Client: An arginine sits on one of the target's strands, flanked in the site by a tyrosine and several nonpolar side chains. The target is the ribonuclease P protein component from Cryptobacteroides, and the binder is a 68-residue minibinder.

Target: MDSRLSKTFTKRERLCGKGAISRLLSKGLSGYAGCIRFTCMPDNGDVCDRILVSVPKKLFRRAVKRNLLKRRIRESFRLQKHCLGDAACSDIMFVYNSKEVKSFNEVYQSIGKALETIRGAGRKSIPDRCSDNCPDAGGTSGDRESD

Starting binder: NPSAEDIMDFFQSIIRSGDYTKKDIRRLKSMLRQFKESNPEVDDDDDELFGGYTLSELLTYADILENA

Folding the sequences together gives this model.
């Protein structure tokens, strides 16, 4: 069963364990997309992608807001994980990176951009620039002839 | 007072091994806090002192590791 074609989010799709998380932080490749910082380690040896979602306490001291944003991130992944296609399953960390409570639509778009970056580069989605404030970073997409 | 180099050495030892304790993470958080107090002019988002990491990121990762 291809977990990416299902629009569910199961317990197995949760990244846990000190070893897996340490490896992700040590060897994973990072990037930014909208209100999301992500870190990805491809080829996790499992039958599904596994994700970790974090909303920093320094940004939101109240658990209600942090839990709301975590749900928006998980829901956004659940609905868009098919965008990863047939690539080997990945461990992915999503960290919320905004002082504002972004709408579901903004989180959805940010997660979508992160997933496209992860899929599009295959192996090099990560060493992108520092945090960018520019929502339309598409200017680095190379030589497209069409306007 | 820990230097940025001391912090990075310790952080790397934790994530390289994957065999860290809750005490190790509390020590890391203490080092980060002490650094911030000793260096108030350093922006939490400065990425030049910590090998491409920021103070903000290291604090977030410490929380993640603690709850892993």
């Amino acid at each position: 069963m291809d977990s990416r074609l299902s629009k569910t989010f199961t317990k197995r799709e949760r990244l846990c364990g000190k070893g897996a998380i340490s490896r992700l932080l040590s060897k994973g490749l990072s990037g930014y997309a909208g209100c999301i910082r992500f870190t990805c380690m491809p080829d996790n040896g499992d039958v599904c992608d596994r994700i970790l979602v974090s909303v920093p306490k320094k940004l939101f001291r109240r658990a209600v807001k942090r839990n709301l944003l975590k749900r928006r991130i998980r829901e956004s992944f659940r609905l868009q994980k098919h965008c990863l296609g047939d690539a080997a399953c990945s461990d992915i960390m999503f960290v919320y990176n905004s002082k504002e409570v972004k709408s579901f639509n903004e989180v959805y778009q940010s997660i979508g951009k992160a997933l496209e970056t992860i899929r599009g580069a295959g192996r090099k989605s990560i060493p992108d620039r520092c945090s960018d404030n520019c929502p339309d970073a598409g200017g680095t997409s190379g030589d497209r002839e069409s306007d | 007072n820990p230097s940025a180099e001391d912090i990075m050495d310790f952080f790397q030892s934790i994530i390289r091994s994957g065999d860290y304790t809750k005490k190790d993470i509390r020590r890391l958080k203490s080092m980060l806090r002490q650094f911030k107090e000793s260096n108030p002019e350093v922006d939490d988002d400065d990425d030049e002192l910590f090998g491409g990491y920021t103070l903000s990121e290291l604090l977030t990762y410490a929380d993640i590791l603690e709850n892993a």

Consultant: That is the target's Arg37, and the tyrosine is its Tyr32. Every structure and outcome here is computed, with nothing measured at the bench.

Client: The first trial makes p.Tyr20His, p.Thr60Asp and p.Ile64Val in the binder. Tyr20 touches the target's Lys18, Thr60 its Val95, and Ile64 its Leu52 and Ser54.

Consultant: Together they are predicted to impair binding, so the starting binder remains the working design. No reliable pose emerges. A charge beside Val95 or a smaller side chain against Leu52 could be responsible.

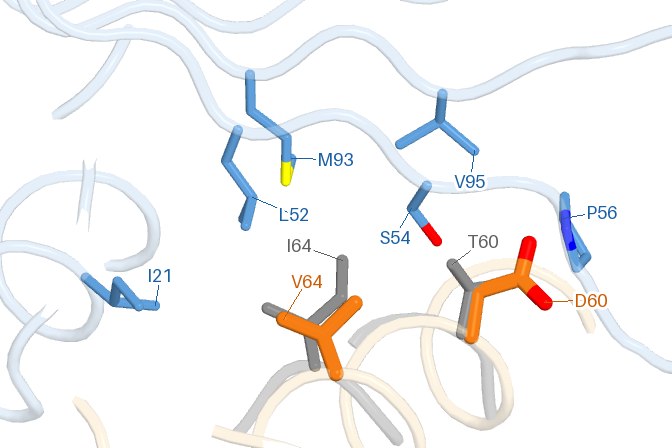
Binder edits p.Ile64Val and p.Thr60Asp are overlaid on the earlier pose near Leu52, Ser54 and Val95, with old side chains gray, new ones orange and target residues blue. Here and below, any dashes link polar atoms that lie close in one sampled model; only those that persist from model to model count as bonds in the text.

Client: What about p.Phe35Trp with p.Glu57Gln? Phe35 has no lasting target contact, while Glu57 hydrogen-bonds to the target's Tyr32 and forms a salt bridge with Arg37.

Consultant: The pair is predicted to improve binding greatly and becomes the working design. Gln57 gives up the salt bridge but keeps the hydrogen bond and still lies against Arg37. Trp35 stays off the interface. These contacts don't explain the gain, and neither edit can take sole credit.

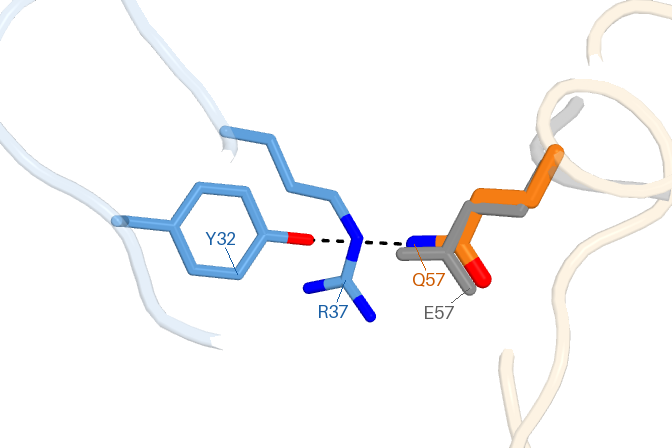
Binder edit p.Glu57Gln is shown with target Tyr32 and Arg37.

Client: Next come p.Phe11Tyr, p.Ile15Val and p.Asp47Glu. Of the old residues, only Ile15 makes steady contact, with the target's Leu25 and Ser26.

Consultant: This set is predicted to be beneficial, and all three are carried forward. Val15 rests on the target's Ser26, Tyr11 grazes Leu25, and Glu47 just reaches Tyr32. The added reach at the edges may help.

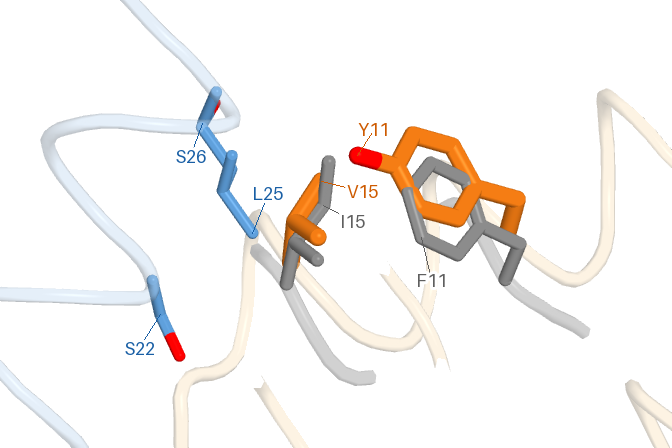
Binder edits p.Ile15Val and p.Phe11Tyr appear beside target Ser22, Leu25 and Ser26.

Client: And p.Tyr20Asp, p.Glu47Phe and p.Leu65His? Tyr20 lies against the target's Lys18, Glu47 brushes Tyr32, and Leu65 sits on Leu25.

Consultant: They are predicted to be highly damaging and are dropped. The binder has no dependable placement. Polar histidine may be a poor partner for Leu25, though the other edits could contribute.

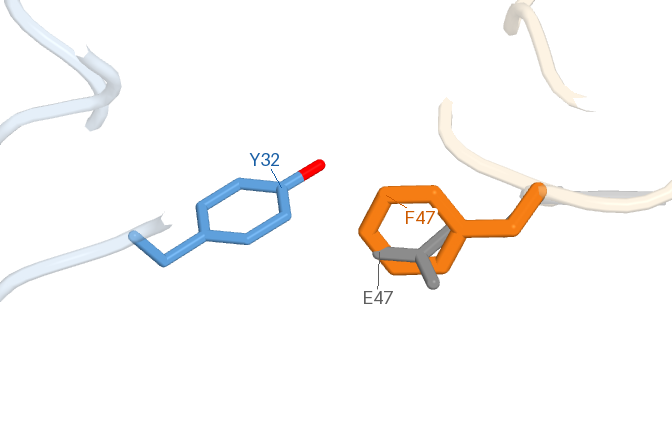
Binder edit p.Glu47Phe is superimposed on the earlier pose beside target Tyr32.

Client: How does p.Ser56Asp fare alone? Ser56, on the binder's third helix, hydrogen-bonds to the target's Lys58.

Consultant: It is predicted to be deleterious, so serine stays. Asp56 does form a salt bridge with Lys58, which makes the loss surprising. The binder's Asp44 already pairs with that lysine, so another carboxylate may crowd like charges together.

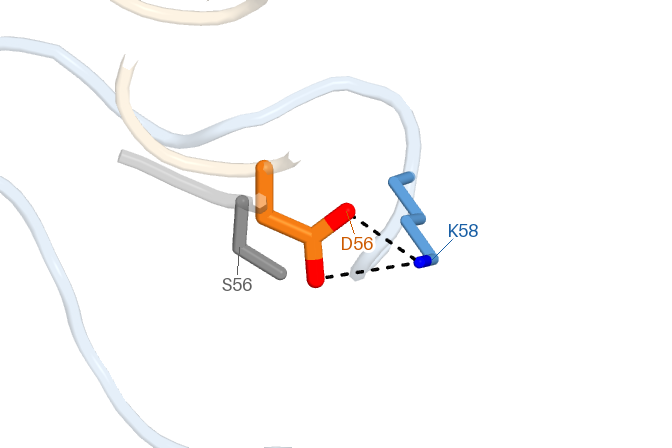
Binder edit p.Ser56Asp is drawn with target Lys58.

Client: Consider p.Tyr53Phe, p.Gln57Arg and p.Ile64His. Tyr53 skims the target's Leu25, Gln57 meets Tyr32 and Arg37, and Ile64 covers Leu52 and Ser54.

Consultant: That combination is predicted to impair binding severely and is discarded. With no trustworthy pose, I can only infer that Arg57 repels the target's Arg37, or that histidine suits the largely nonpolar strand surface poorly.

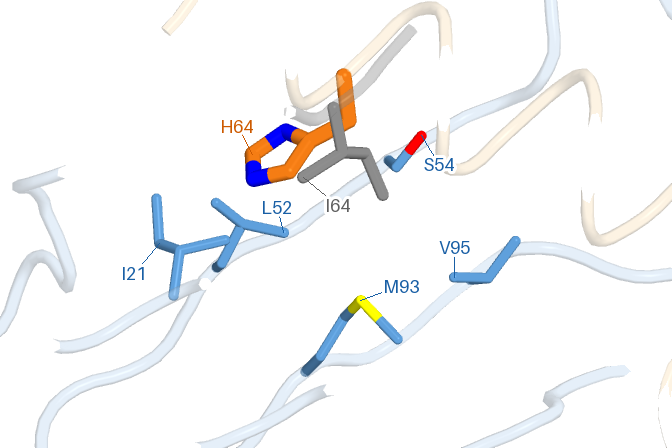
Binder edit p.Ile64His is placed on the earlier pose among target Ile21, Leu52, Ser54, Met93 and Val95.

Client: What does p.Tyr20Pro do? This loop tyrosine leans on the target's Lys18 and also makes a backbone hydrogen bond to it.

Consultant: Proline is predicted to be tolerated, with no real gain, so the working design keeps Tyr20. The packing disappears while the backbone bond survives, suggesting that the ring is dispensable.

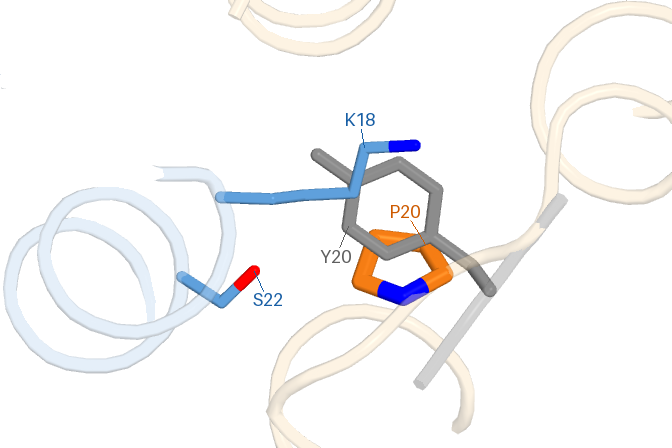
Binder edit p.Tyr20Pro is shown near target Lys18 and Ser22.

Client: Now p.Ile64Glu by itself, replacing the residue that rests on the target's Leu52 and Ser54.

Consultant: This edit is predicted to be strongly deleterious, and isoleucine is retained. The complex has no convincing pose. Burying a carboxylate against leucine would strip away its water with little in return, the likely cost here.

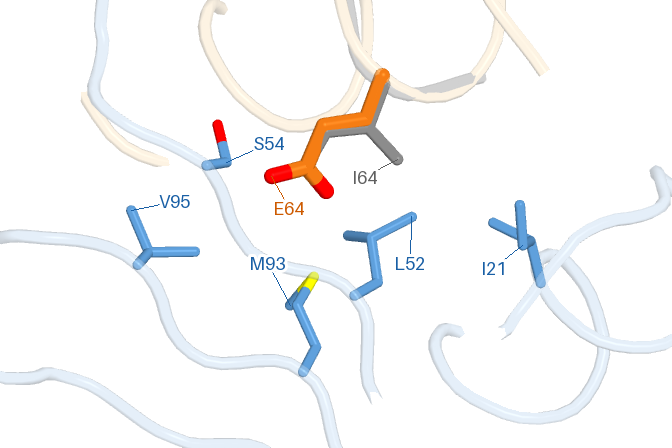
Binder edit p.Ile64Glu is overlaid on the earlier pose near target Leu52, Ser54, Met93 and Val95.

Client: And p.Tyr53Asn? That loop tyrosine makes only glancing contact with the target's Leu25.

Consultant: Asparagine is predicted to be advantageous and enters the working design. It hydrogen-bonds to the target's Arg37, as does the backbone of binder Gly52, while binder Glu48 gains a bond to Tyr32. A small polar side chain seems to let the whole loop settle against the strands.

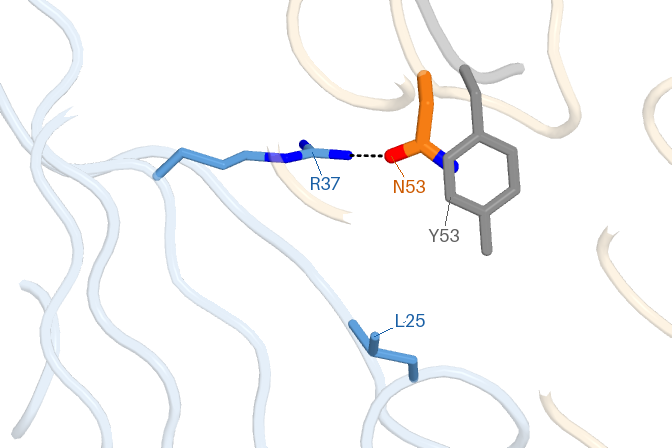
Binder edit p.Tyr53Asn appears with target Leu25 and Arg37.

Client: Take p.Val15Gln. In the working design, Val15 nestles against Leu25 and Ser26 on the target's helix.

Consultant: The change is predicted to impair binding sharply, so valine stays. Gln15 touches the target's Ser22 and Ser26 but leaves Leu25. Losing that nonpolar contact probably matters.

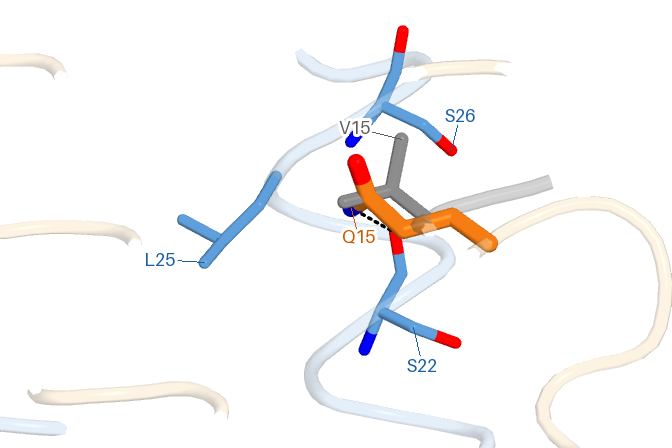
Binder edit p.Val15Gln is drawn beside target Ser22, Leu25 and Ser26.

Client: Suppose we combine p.Val15His with p.Gln57Met. Val15 has those same partners, and Gln57 bonds to the target's Tyr32 while lying on Arg37.

Consultant: The two are predicted to be very damaging, and neither is kept. His15 gains hydrogen bonds to the target's Ser22 but loses Leu25. Met57 lies on Arg37 and Val95 without the Tyr32 bond. Either loss could outweigh the new contacts.

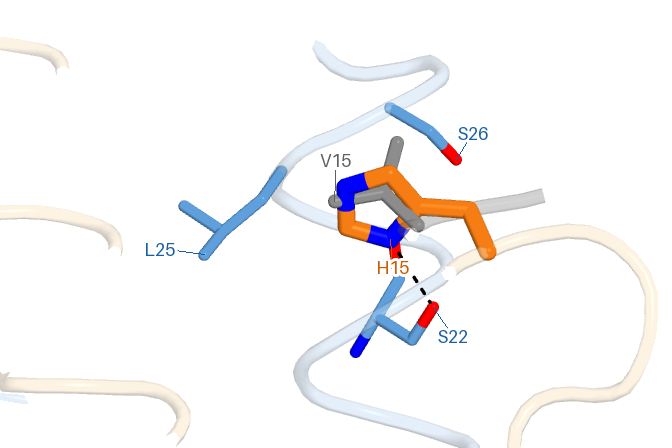
Binder edit p.Val15His is shown with target Ser22, Leu25 and Ser26.

Client: What of p.Gln12Asn, p.Gly18Asn and p.Gly52Ala? Binder Gln12 grazes the target's Ser26, Gly18 brushes its Lys18 and Ser22, and Gly52 bonds to Arg37 through the backbone.

Consultant: Here the edits are predicted to be markedly deleterious and are left out. Asn12 loses contact, Asn18 stays peripheral, and Ala52 keeps the backbone bond. The salt bridge from binder Asp45 to target Lys58 also disappears. Replacing glycines may strain the loops, although the contacts don't establish that.

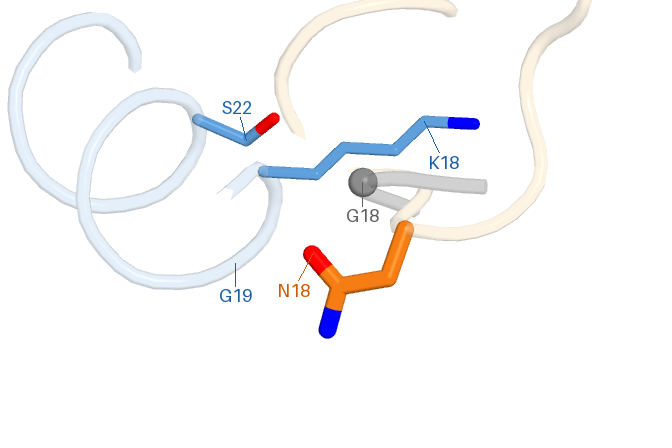
Binder edit p.Gly18Asn is seen near target Lys18, Gly19 and Ser22.

Client: Then p.Val15Ile with p.Thr54Ser? Val15 sits on the target's Leu25 and Ser26, and binder Thr54 just reaches Tyr32.

Consultant: This pair is predicted to be neutral, leaving the working design unchanged. Ile15 keeps both partners and adds the target's Ser22, while binder Ser54 loses contact. Binder Glu47 takes over the Tyr32 bond from Glu48, and Gly52 and Asn53 release Arg37. Gains and losses may cancel.

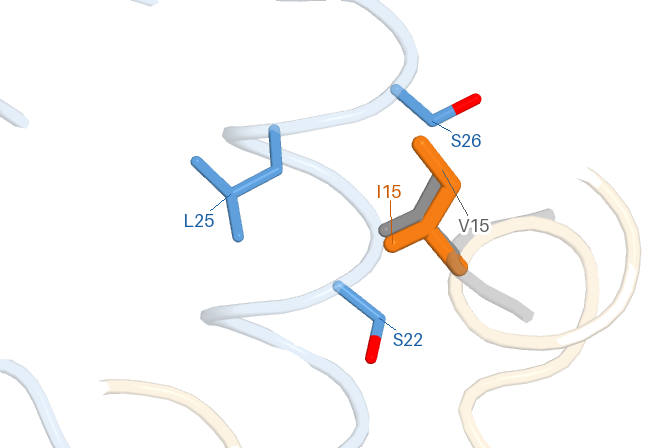
Binder edit p.Val15Ile appears against target Ser22, Leu25 and Ser26.

Client: How about p.Tyr20Ser, p.Glu48Thr and p.Ile64Met? Tyr20 contacts the target's Lys18, Glu48 bonds to Tyr32, and Ile64 lies on Leu52 and Ser54.

Consultant: They are predicted to impair binding heavily and are set aside. Ser20 keeps only the backbone bond. Thr48 loses the target's Tyr32, though binder Glu47 picks it up, and Met64 trades the target's Ser54 for Met93. Binder Leu65 gains Ser22, but Asp45 loses its salt bridge. Flexible methionine may fit less snugly than branched isoleucine.

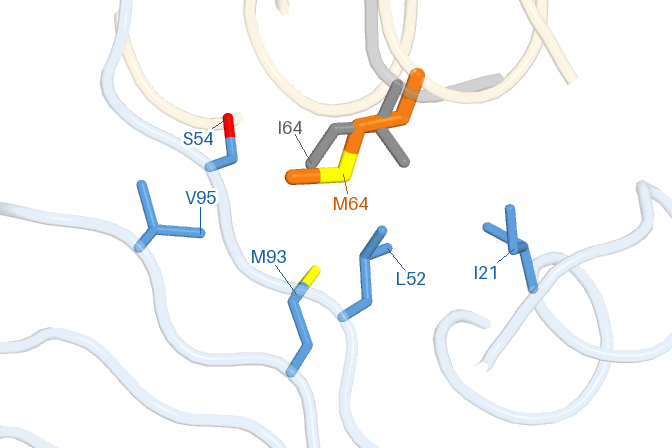
Binder edit p.Ile64Met is shown among target Leu52, Ser54 and Met93.

Client: And p.Glu48Ala with p.Ile64Met, again replacing the partners of the target's Tyr32 and of its Leu52 and Ser54?

Consultant: These too are predicted to be severely damaging and are not adopted. Ala48 makes no steady contact, and Met64 again lies on the target's Leu52 and Met93. I suspect methionine, but both trials containing it also remove Glu48, so the causes remain entangled.

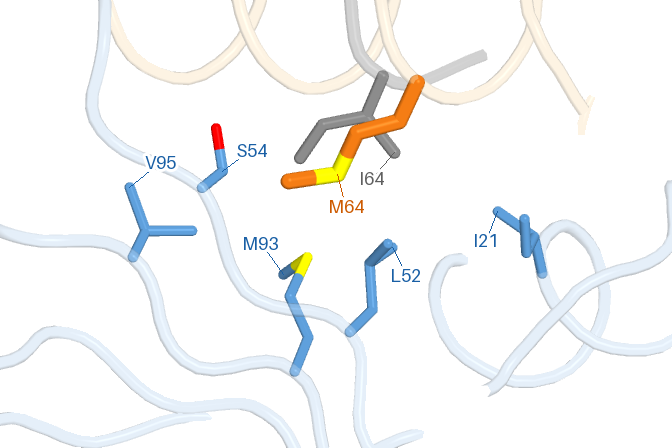
Binder edit p.Ile64Met is drawn with target Ile21, Leu52, Ser54, Met93 and Val95.

Client: Next are p.Asp44Leu, p.Leu65Ile and p.Ala68Thr. Asp44 forms a salt bridge with the target's Lys58, Leu65 touches Leu25, and Ala68 touches Lys18.

Consultant: The trio is predicted to be highly deleterious, so the working design stands. Ile65 keeps the target's Leu25 and Thr68 adds Ile21, but Leu44 makes no lasting contact. The missing salt bridge is a plausible cause, though it is not isolated.

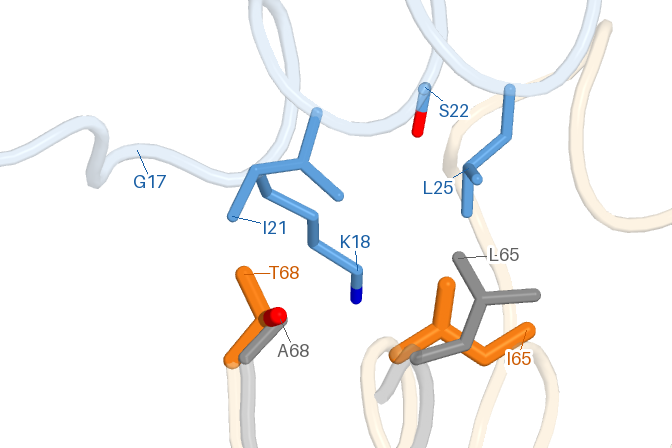
Binder edits p.Ala68Thr and p.Leu65Ile appear near target Lys18, Ile21 and Leu25.

Client: What happens with p.Tyr61Trp, p.Ile64Val and p.Leu65Lys? Tyr61 lies on the target's Leu25 and Met93, Ile64 on Leu52 and Ser54, and Leu65 on Leu25.

Consultant: Altering all three is predicted to impair binding greatly, and the originals stay. The binder takes a different pose, in which none of these positions holds the target. Extra bulk, a shortened side chain and a new charge probably spoil the nonpolar face together.

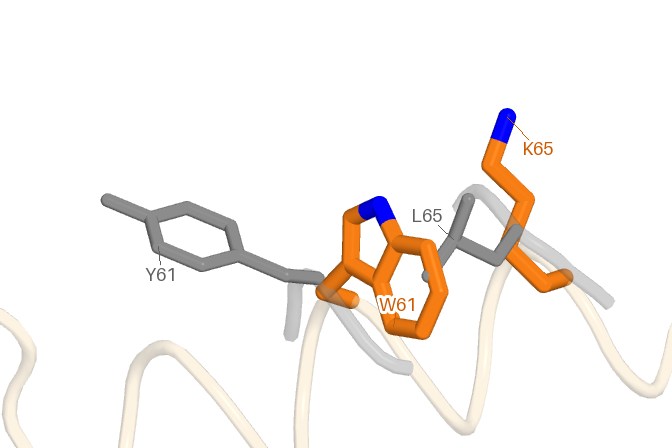
Binder edits p.Tyr61Trp and p.Leu65Lys are shown with the old binder laid onto the new pose, and no target residue is near enough to draw.

Client: And p.Val15Ala, p.Gly18Ile and p.Asp45Ser? Val15 meets the target's Leu25 and Ser26, Gly18 skims Lys18 and Ser22, and Asp45 pairs with Lys58.

Consultant: This set is predicted to be strongly damaging and is rejected. Ala15 reaches only the target's Ser26, Ile18 makes little contact, and both Ser45 and binder Ser56 are left without Lys58. Weakening two regions at once likely explains it.

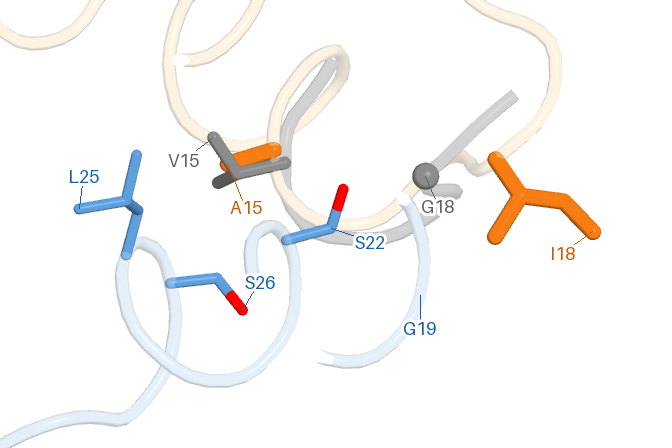
Binder edits p.Val15Ala and p.Gly18Ile are seen beside target Gly19, Ser22, Leu25 and Ser26.

Client: Which design is best overall, and what does this target want?

Consultant: The best carries p.Phe11Tyr, p.Ile15Val, p.Phe35Trp, p.Asp47Glu, p.Tyr53Asn and p.Glu57Gln. Together they are predicted to improve binding greatly over the start, with a confidently modelled interface.

Best design: NPSAEDIMDFYQSIVRSGDYTKKDIRRLKSMLRQWKESNPEVDDDDEELFGGNTLSQLLTYADILENA

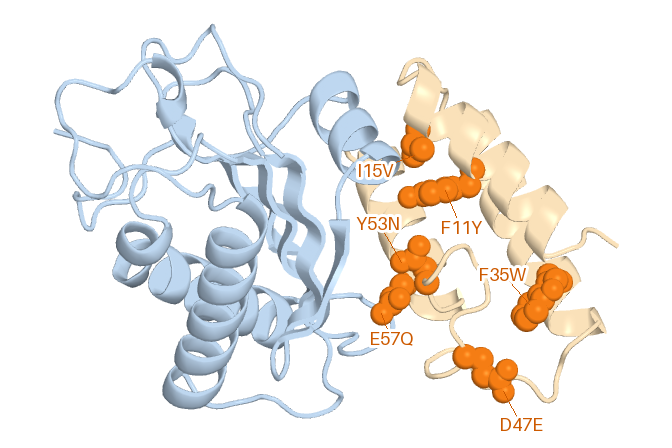
The final complex shows the target in pale blue and the binder in pale orange, with side chains that differ from the start as orange spheres.

Consultant: The predictions favor a nonpolar core: binder Tyr61 and Leu65 on the target's Leu25, Ile64 on its Leu52, and valine or isoleucine at binder position 15, also reaching Leu25. Around the target's Arg37 and Tyr32, they favor hydrogen bonding from Asn53, Gln57, the Gly52 backbone and a loop glutamate. At its Lys58, they favor Asp44 and Asp45 alongside uncharged Ser56. Binder position 20 seems to contribute mainly through its backbone.

They argue against glutamate at binder position 64, glutamine at 15 and aspartate at 56, each tried alone. With less certainty, since those edits come in groups, they also disfavor reshaping the third helix's nonpolar face, removing the loop aspartates and replacing the loop glycines.